# Side-chain substitutions in a minibinder for a DUF3048 domain

An exposed β-strand poses a particular chemical problem: a partner must satisfy its backbone hydrogen bonds while also accommodating the polar and nonpolar side chains around it. The target here, a DUF3048 domain-containing protein from Eubacteriales, presents such a strand, flanked by loops. No binding was measured, and every structure and outcome described is a computational prediction.

Target sequence: MRKTQNSQTQKKAEKVNLSYSAEYKSYYEYDADKKLYFRFRNGKPHIERQTEEQLTTKNIIIQKVKNYDIKGDQYGRQEVNTVGSGEGYYITNGKCIEITWSKSSRTERTKYLDSEGKEIVLNPGQTWIQIFPVSGKIEIE

Starting binder sequence: MNDFAAEVVNEVYKGKPVKGPPEFALTDDPDEIVVLVNEDGKERLEKYRLSKDGKSWEFVSAKELQ

Predicted complex (target, then binder):
Amino acid sequence: MRKTQNSQTQKKAEKVNLSYSAEYKSYYEYDADKKLYFRFRNGKPHIERQTEEQLTTKNIIIQKVKNYDIKGDQYGRQEVNTVGSGEGYYITNGKCIEITWSKSSRTERTKYLDSEGKEIVLNPGQTWIQIFPVSGKIEIE
Amino acid sequence: MNDFAAEVVNEVYKGKPVKGPPEFALTDDPDEIVVLVNEDGKERLEKYRLSKDGKSWEFVSAKELQ
Repeated sequence: MRKTQNSQTQKKAEKVNLSYSAEYKSYYEYDADKKLYFRFRNGKPHIERQTEEQLTTKNIIIQKVKNYDIKGDQYGRQEVNTVGSGEGYYITNGKCIEITWSKSSRTERTKYLDSEGKEIVLNPGQTWIQIFPVSGKIEIE
Repeated sequence: MNDFAAEVVNEVYKGKPVKGPPEFALTDDPDEIVVLVNEDGKERLEKYRLSKDGKSWEFVSAKELQ
């Protein structure tokens, strides 16, 4: 793969499966006509109750994290710690690129960088962000 | 305005039973964030907006999911 000649090579991302546990599975299926991802939760369409419409998103970021303890304690306290850096994916328009993310402090914004170290530009529309432990399963097809 | 998305997620999740990976959405409005909340298997989307003085995130609305 020759990444020095142009921007990163884009891989197909028409089906995106994120499985943390039996109770926490997220699945997205791309609709090329609408240019949207339709969201599923635990094998079923994820539906807004009032409108009865399935949730959609234009873009998806998967931010892989390794220092995440995602289990309830007696008090139900969990802290999202995204300070640091790691790897991930940016998924849009049926395609996926590999990214890195970096957040230098709690008050600095998270930067998402392509393979050349350039900050990516998110396509307009909603971006669904998955803070996902590296121990979970990620399948992008 | 600063991107405080992770701080909003932390504040929303603090004191709630959170058993899965956090999920949230950014929109085209930089002062807006949507957080997925799961309480006892019931899921909803909670929308927050940055206050006019920029010092706090204010609850706007919730949408129940199924």

The 66-residue binder has a helix and four strands. In the starting model, its first strand pairs with target residues 127–131, and its last runs beside target I47–R49. Substitutions always refer to the binder. Each design is built on and compared with the current lead, initially the starting sequence.

Design 1. E7D+T27H+K63N+L65F alters a helix salt bridge to target R106, a loop residue with no steady contact, and two last-strand residues: K63 rests on target E48, and L65 on target H46, E48 and L55. Relative to the current lead, the set seems to strongly disfavor complex formation. D7 keeps the bridge, H27 and N63 gain hydrogen bonds, and F65 adds target I47. However, binder P21 and P22 lose some packing, so the bulkier ring may shift the binder.

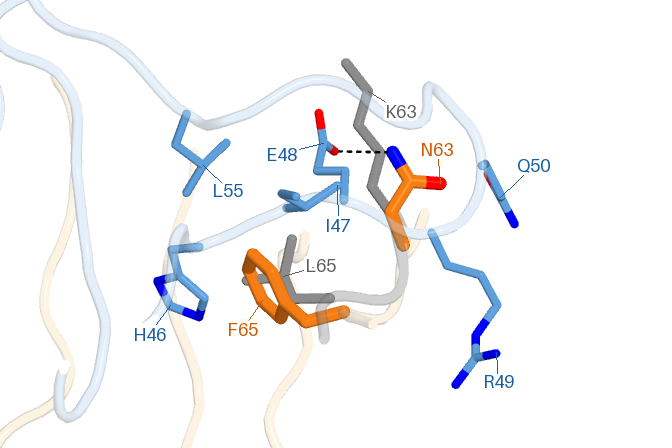
L65F and K63N beside target H46–Q50 and L55, with old side chains gray, new ones orange and target residues blue. The close-ups each come from a single predicted structure, whose polar contacts are dashed; the discussion ignores those that don't recur across predictions.

Design 2. Consider N10H+P17H+G20L+Q66Y. Helix N10 and loop G20 graze target V80 and Y24 respectively, P17 has no steady partner, and Q66 pairs with the backbone of target I47. Predicted binding is essentially unchanged. H10 meets target E79 and V80, L20 lies against target Y24, and Y66 keeps the pairing while hydrogen-bonding to target E52. These peripheral gains may be offset by losses at binder P21 and E23.

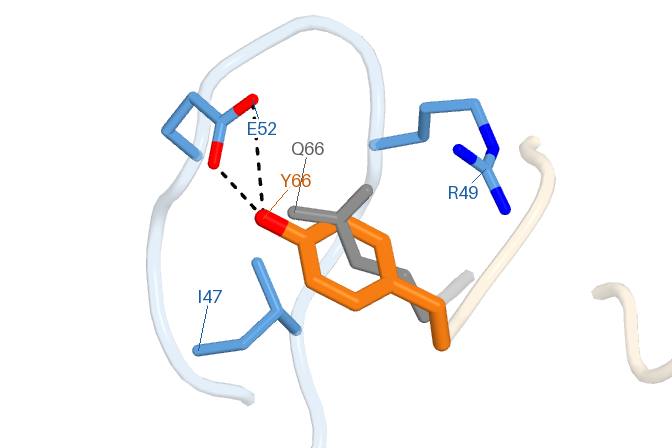
Q66Y with target I47, R49 and E52.

Design 3. F4Y+N10K+K19E changes two helix residues that brush target T107 and V80, and a loop lysine lying against target Y24. With these in the binder, predicted affinity holds. Y4 settles against target T107, K10 makes only glancing contacts, and E19 hydrogen-bonds to target Y24. Tolerance of a charge reversal suggests that lysine's charge matters little at position 19.

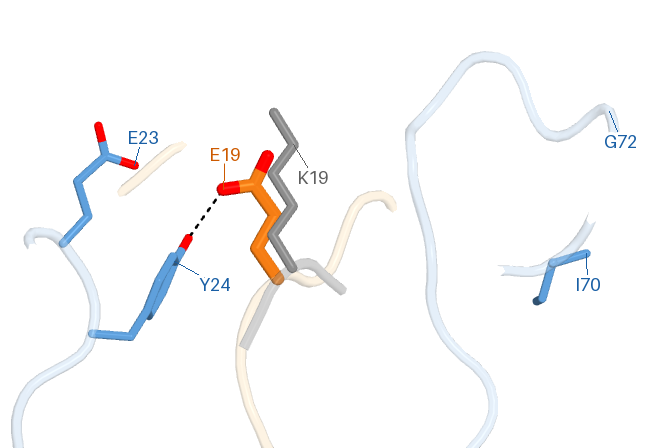
K19E with target E23, Y24, I70 and G72.

Design 4. F24D+E43M+L65E+Q66E replaces the first-strand ring covering target I129 and I131, the third-strand salt bridge to target R41, and both terminal residues along target H46–R49. The combination seems to disfavor complex formation severely, and no reliable bound arrangement emerges. Placing carboxylates against the target isoleucines and near target E48 is plausibly costly, as is losing the bridge, but these effects cannot be separated.

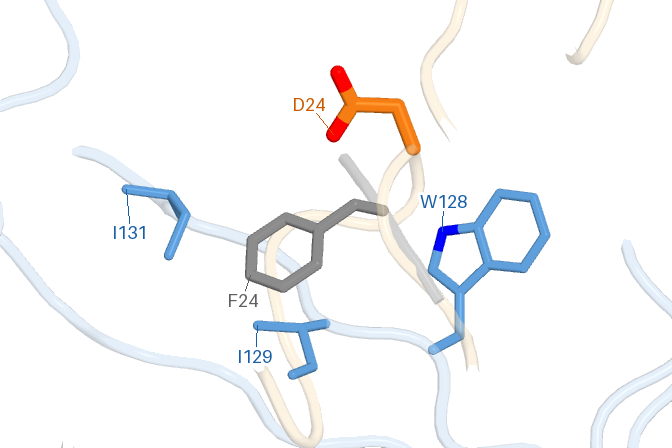
F24D, overlaid on the earlier design's pose, with target W128, I129 and I131.

Design 5. Next comes L36A+E43D+L65M. Second-strand L36 touches target W128, E43 engages target R41 and H46, and L65 sits against target H46, E48 and L55. Modelled binding worsens. A36 still touches the tryptophan and M65 keeps the leucine's partners, but D43 retains only H46. Aspartate is probably too short to bridge to the arginine, and alanine offers less nonpolar surface.

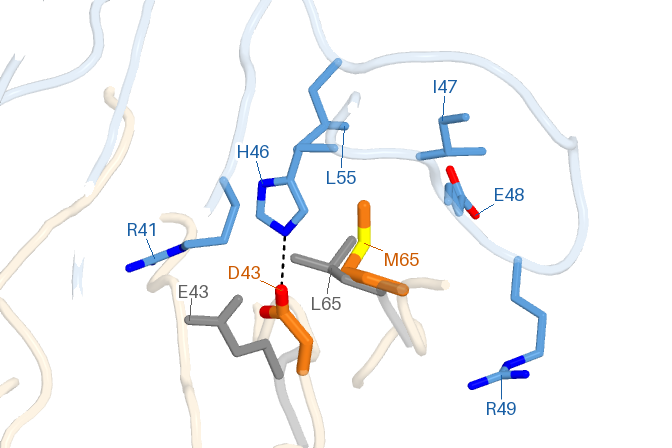
L65M and E43D with target R41, H46–R49 and L55.

Design 6. In E23R+L45F+L65K, the outgoing first-strand glutamate bridges target R39 and R41 and hydrogen-bonds to target S26, W128 and Q130, while both leucines touch target L55. Predicted affinity falls sharply, and the model cannot place the binder with confidence. Repulsion between R23 and the two target arginines is a likely cause, although the other substitutions may contribute.

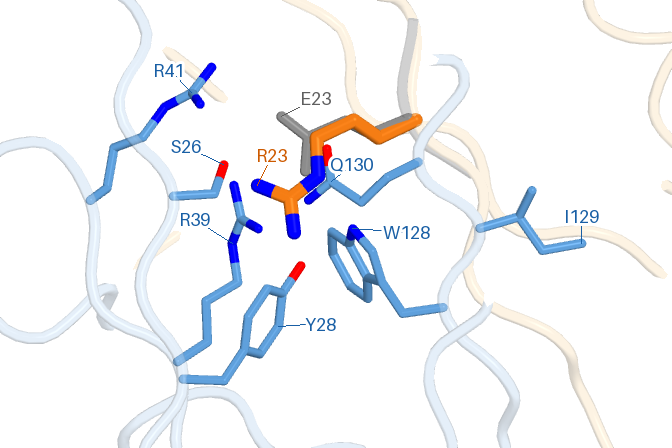
E23R, overlaid on the earlier design's pose, with target S26, Y28, R39, R41 and W128–Q130.

Design 7. G15K+K16R+K47L changes the helix end, the following loop and the third strand, where only K16 even brushes the target, at R77. Relative to the current lead, it seems to favor complex formation, and all three substitutions are carried forward. K15 and R16 merely graze target R77, L47 has no steady partner, and binder Y13 now touches target Q78. These contacts hardly explain the gain, which may reflect changes within the binder.

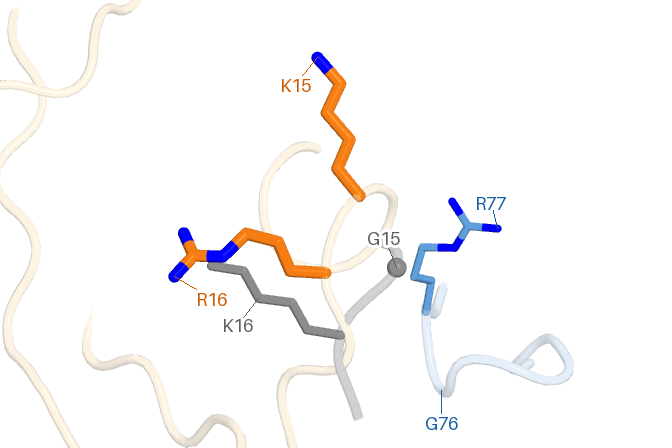
K16R and G15K near target G76 and R77.

Design 8. Consider K15E+G20I+E64N, where K15 skims target R77, G20 skims target Y24 and Y68, and E64 pairs with the backbone of target R49. It tends to worsen predicted binding. N64 preserves that pairing, E15 stays marginal, and I20 contacts target Y20 and Y24. Binder P22 loses its backbone hydrogen bond to target I131, so a branched residue in the preceding loop may disturb the first strand.

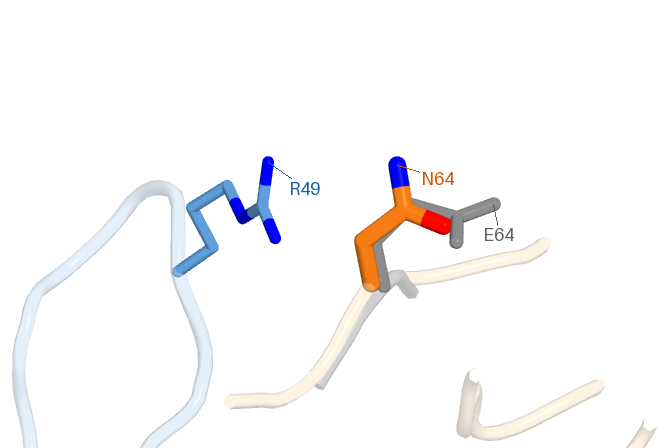
E64N beside target R49.

Design 9. V18K+P21M+L45M replaces a loop valine whose backbone hydrogen-bonds to target Q78, a proline against target Y20, Y24 and P133, and a leucine on target L55 and W128. Computed affinity falls. M45 keeps both partners and M21 spreads toward target V80 and I131, but K18 loses the backbone bond and several helix contacts disappear. Removing proline may loosen the loop that positions the helix.

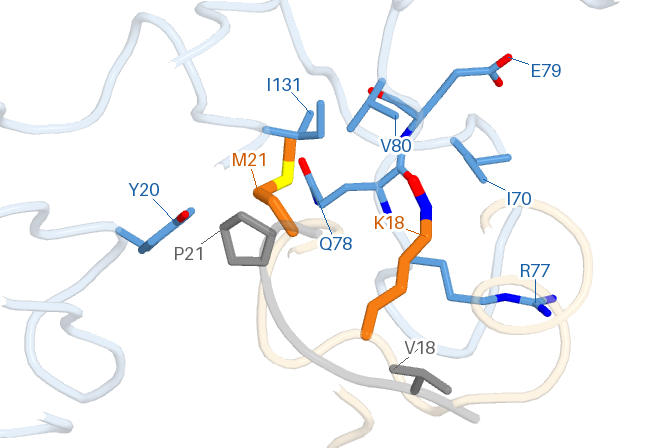
P21M and V18K with target Y20, I70, R77–V80 and I131.

Design 10. G20Y+E23L+E64V alters the glycine near target Y24, the glutamate bridging target R39 and R41, and the residue paired with target R49. The set seems to strongly disfavor complex formation. The new tyrosine hydrogen-bonds to target S21, and V64 keeps its pairing. L23 still lies against target W128 and Q130 but forms no salt bridges or hydrogen bonds, suggesting that packing cannot replace the carboxylate.

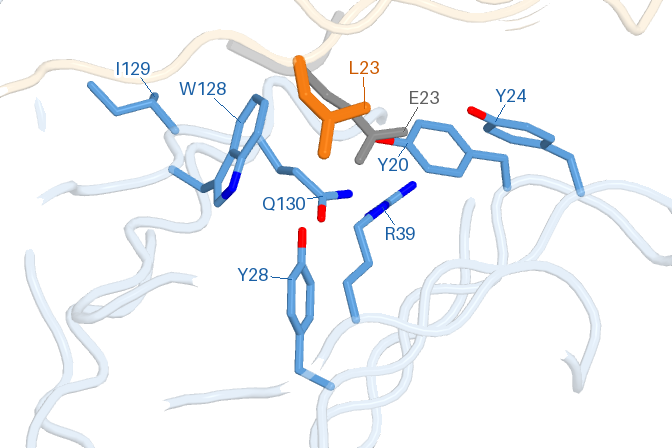
E23L with target Y20, Y24, Y28, R39 and W128–Q130.

Design 11. Take K14N+F24R+L36S, in which helix K14 contacts target Q78 and E79, F24 covers target I129 and I131, and L36 touches target W128. Predicted binding is much worse. N14 keeps only E79, and S36 stays on the tryptophan. R24 retains its backbone pairing but no longer covers target I131, which binder P22 also releases. A charged side chain appears ill suited to this hydrophobic patch.

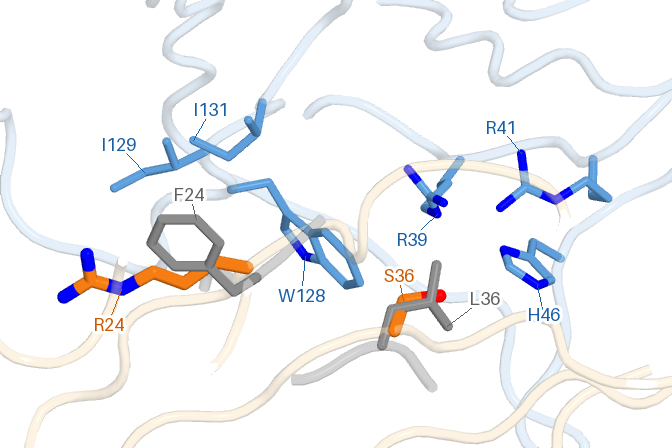
F24R and L36S with target R39, R41, H46, W128, I129 and I131.

Design 12. N10Y+G20L+L26N replaces an asparagine now hydrogen-bonded to the backbone of target V80, the glycine near target Y24, and a first-strand leucine that pairs with target T127 and touches target I129. Predicted affinity drops. Y10 moves to target R106, and L20 again meets target Y24. N26 makes polar contacts with target Q126 and T127 but abandons I129. Since G20L was tolerated in design 2, the other two substitutions are likelier causes.

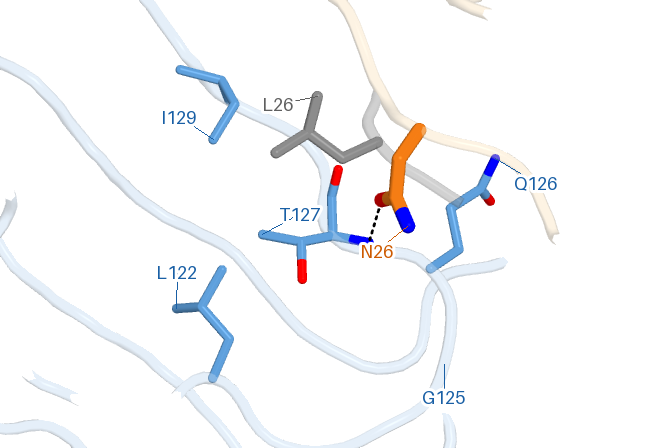
L26N with target L122, G125–T127 and I129.

Design 13. D3E+F4L+K14H+N38D changes two helix residues against target R109, the lysine at target Q78 and E79, and a second-strand asparagine grazing target Y24. It seems to leave complex formation about as favorable as before. E3 keeps its contact, L4 loses it, H14 shifts to target I70, and D38 hydrogen-bonds to target Y24. These helix contacts appear exchangeable, though gains and losses could be cancelling.

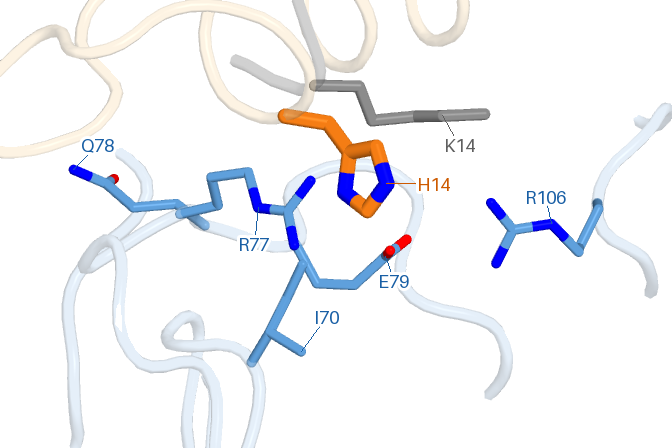
K14H with target I70, R77–E79 and R106.

Design 14. Consider D3E+P22I+N38D, which revisits the residues beside target R109 and Y24 and replaces the proline opening the first strand, against target Y68, V80 and I131. Modelled binding is little changed. E3 and D38 behave as before, while I22 keeps target V80 and the pairing with I131 but loses Y68. Either nonpolar side chain seems adequate here.

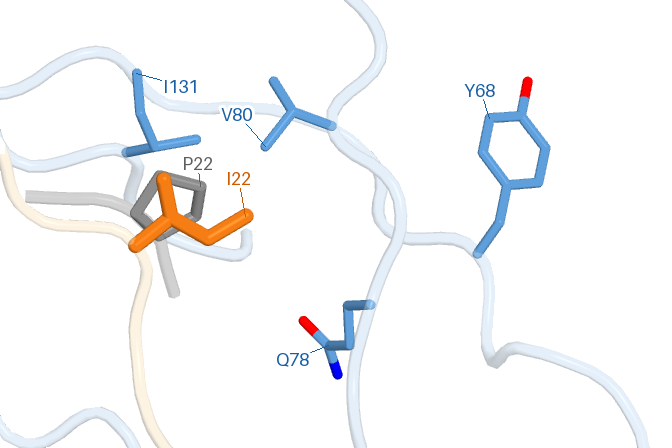
P22I with target Y68, Q78, V80 and I131.

Design 15. K19D+P21A+E23I+L65F changes two loop residues touching target Y24, the glutamate at target R39 and R41, and the leucine beside target H46 and L55. Predicted affinity falls steeply. D19 and A21 largely disengage, and F65 again adds target I47. Like leucine before it, I23 keeps the packing but none of the polar bonds, which strengthens the case for an acid at this position.

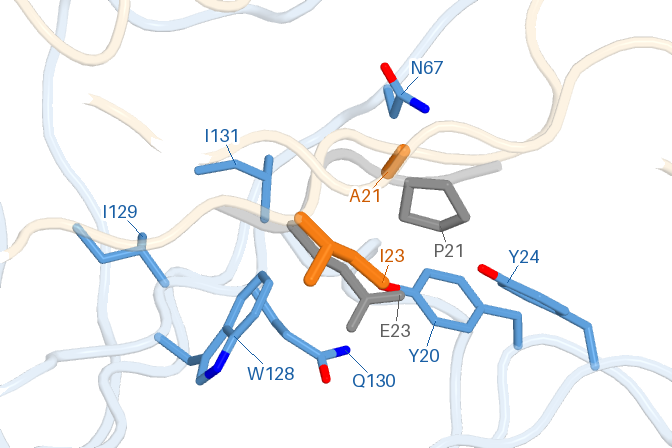
E23I and P21A with target Y20, Y24, N67 and W128–I131.

Design 16. P22I+F24Y+V34I+N38D alters both first-strand residues on target I131, a second-strand valine without steady contacts, and the asparagine near target Y24. The set seems to favor complex formation and becomes the current lead, with all four substitutions retained. I22 adds a backbone hydrogen bond to target Y68, binder Y24 still covers both target isoleucines, I34 grazes target Q126, and D38 bonds to target Y24. P22I and N38D brought no gain in design 14, which points toward F24Y, V34I or the combination, without isolating any.

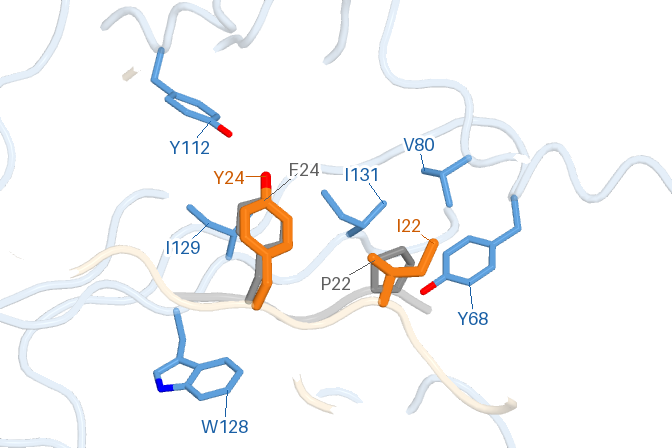
P22I and F24Y with target Y68, V80, Y112, W128, I129 and I131.

Design 17. Now take N10L+K14W+G20L+I34S. N10 bonds to the backbone of target V80, K14 now rests on target R77, and G20 and I34 lightly touch target Y24 and Q126 respectively. Predicted binding worsens. W14 reaches target I70 and L20 meets target Y24, but L10 loses the hydrogen bond and S34 disengages. Binder I22 also releases target Y68 and V80, suggesting that the added bulk comes at the expense of first-strand contacts.

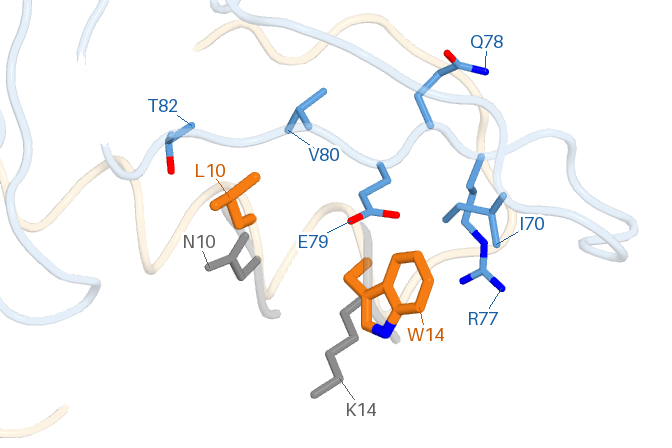
K14W and N10L with target I70, R77–V80 and T82.

Design 18. K14P+Y24L+I34T replaces the lysine on target R77, the ring over target I129 and I131, and the isoleucine near target Q126. Computed affinity falls markedly. P14 and T34 make no steady contact, and L24 keeps its backbone pairing but covers neither isoleucine. Hydrophobicity without a ring's reach may be insufficient, although proline could also distort the helix.

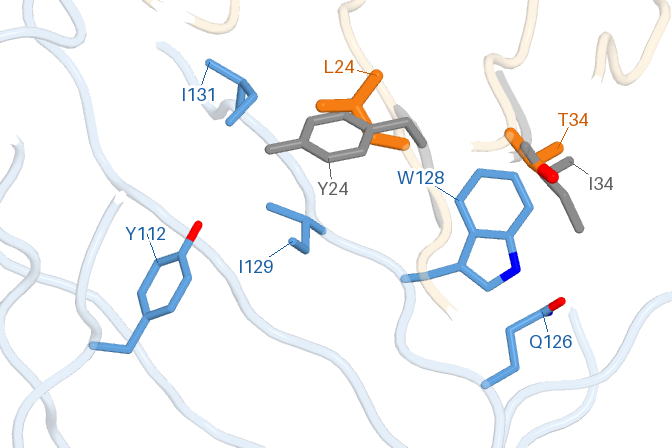
Y24L and I34T with target Y112, Q126, W128, I129 and I131.

The best design overall is design 16, which carries G15K+K16R+P22I+F24Y+V34I+N38D+K47L. Its interface is modelled with confidence, and it is predicted to bind better than the starting sequence.

Final binder sequence: MNDFAAEVVNEVYKKRPVKGPIEYALTDDPDEIIVLVDEDGKERLELYRLSKDGKSWEFVSAKELQ

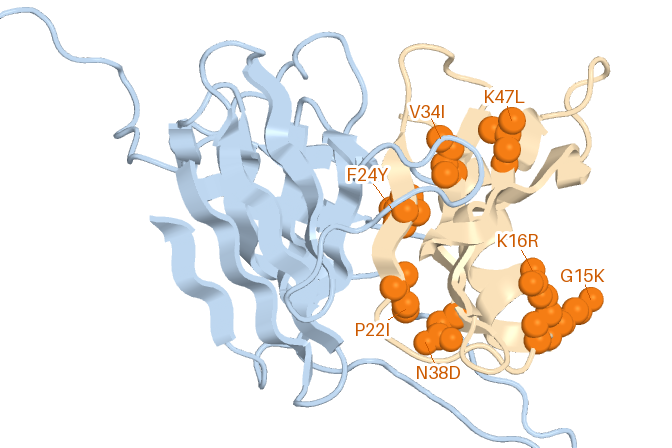
The final complex, with the target pale blue, the binder pale orange and side chains that differ from the start as orange spheres.

The predictions favor a binder whose first strand pairs with target residues 127–131 and presents the appropriate side chain on each face. Binder position 23 calls for glutamate against target R39 and R41, and position 24 for phenylalanine or tyrosine over target I129 and I131. Nonpolar neighbors complete this surface: proline at 21, proline or isoleucine at 22, and leucine at 26. Around target W128, R41, H46 and L55, the favored binders keep leucines at 36, 45 and 65 and glutamate at 43, with the last strand paired along target I47–R49.

Because substitutions were always made in groups, these preferences remain inferences. They argue against basic or aliphatic residues at binder position 23, charged or nonaromatic residues at 24, and replacing L65. Extra bulk at position 20 never accompanies a predicted gain, and new peripheral contacts do not appear to compensate for disturbing the paired first strand.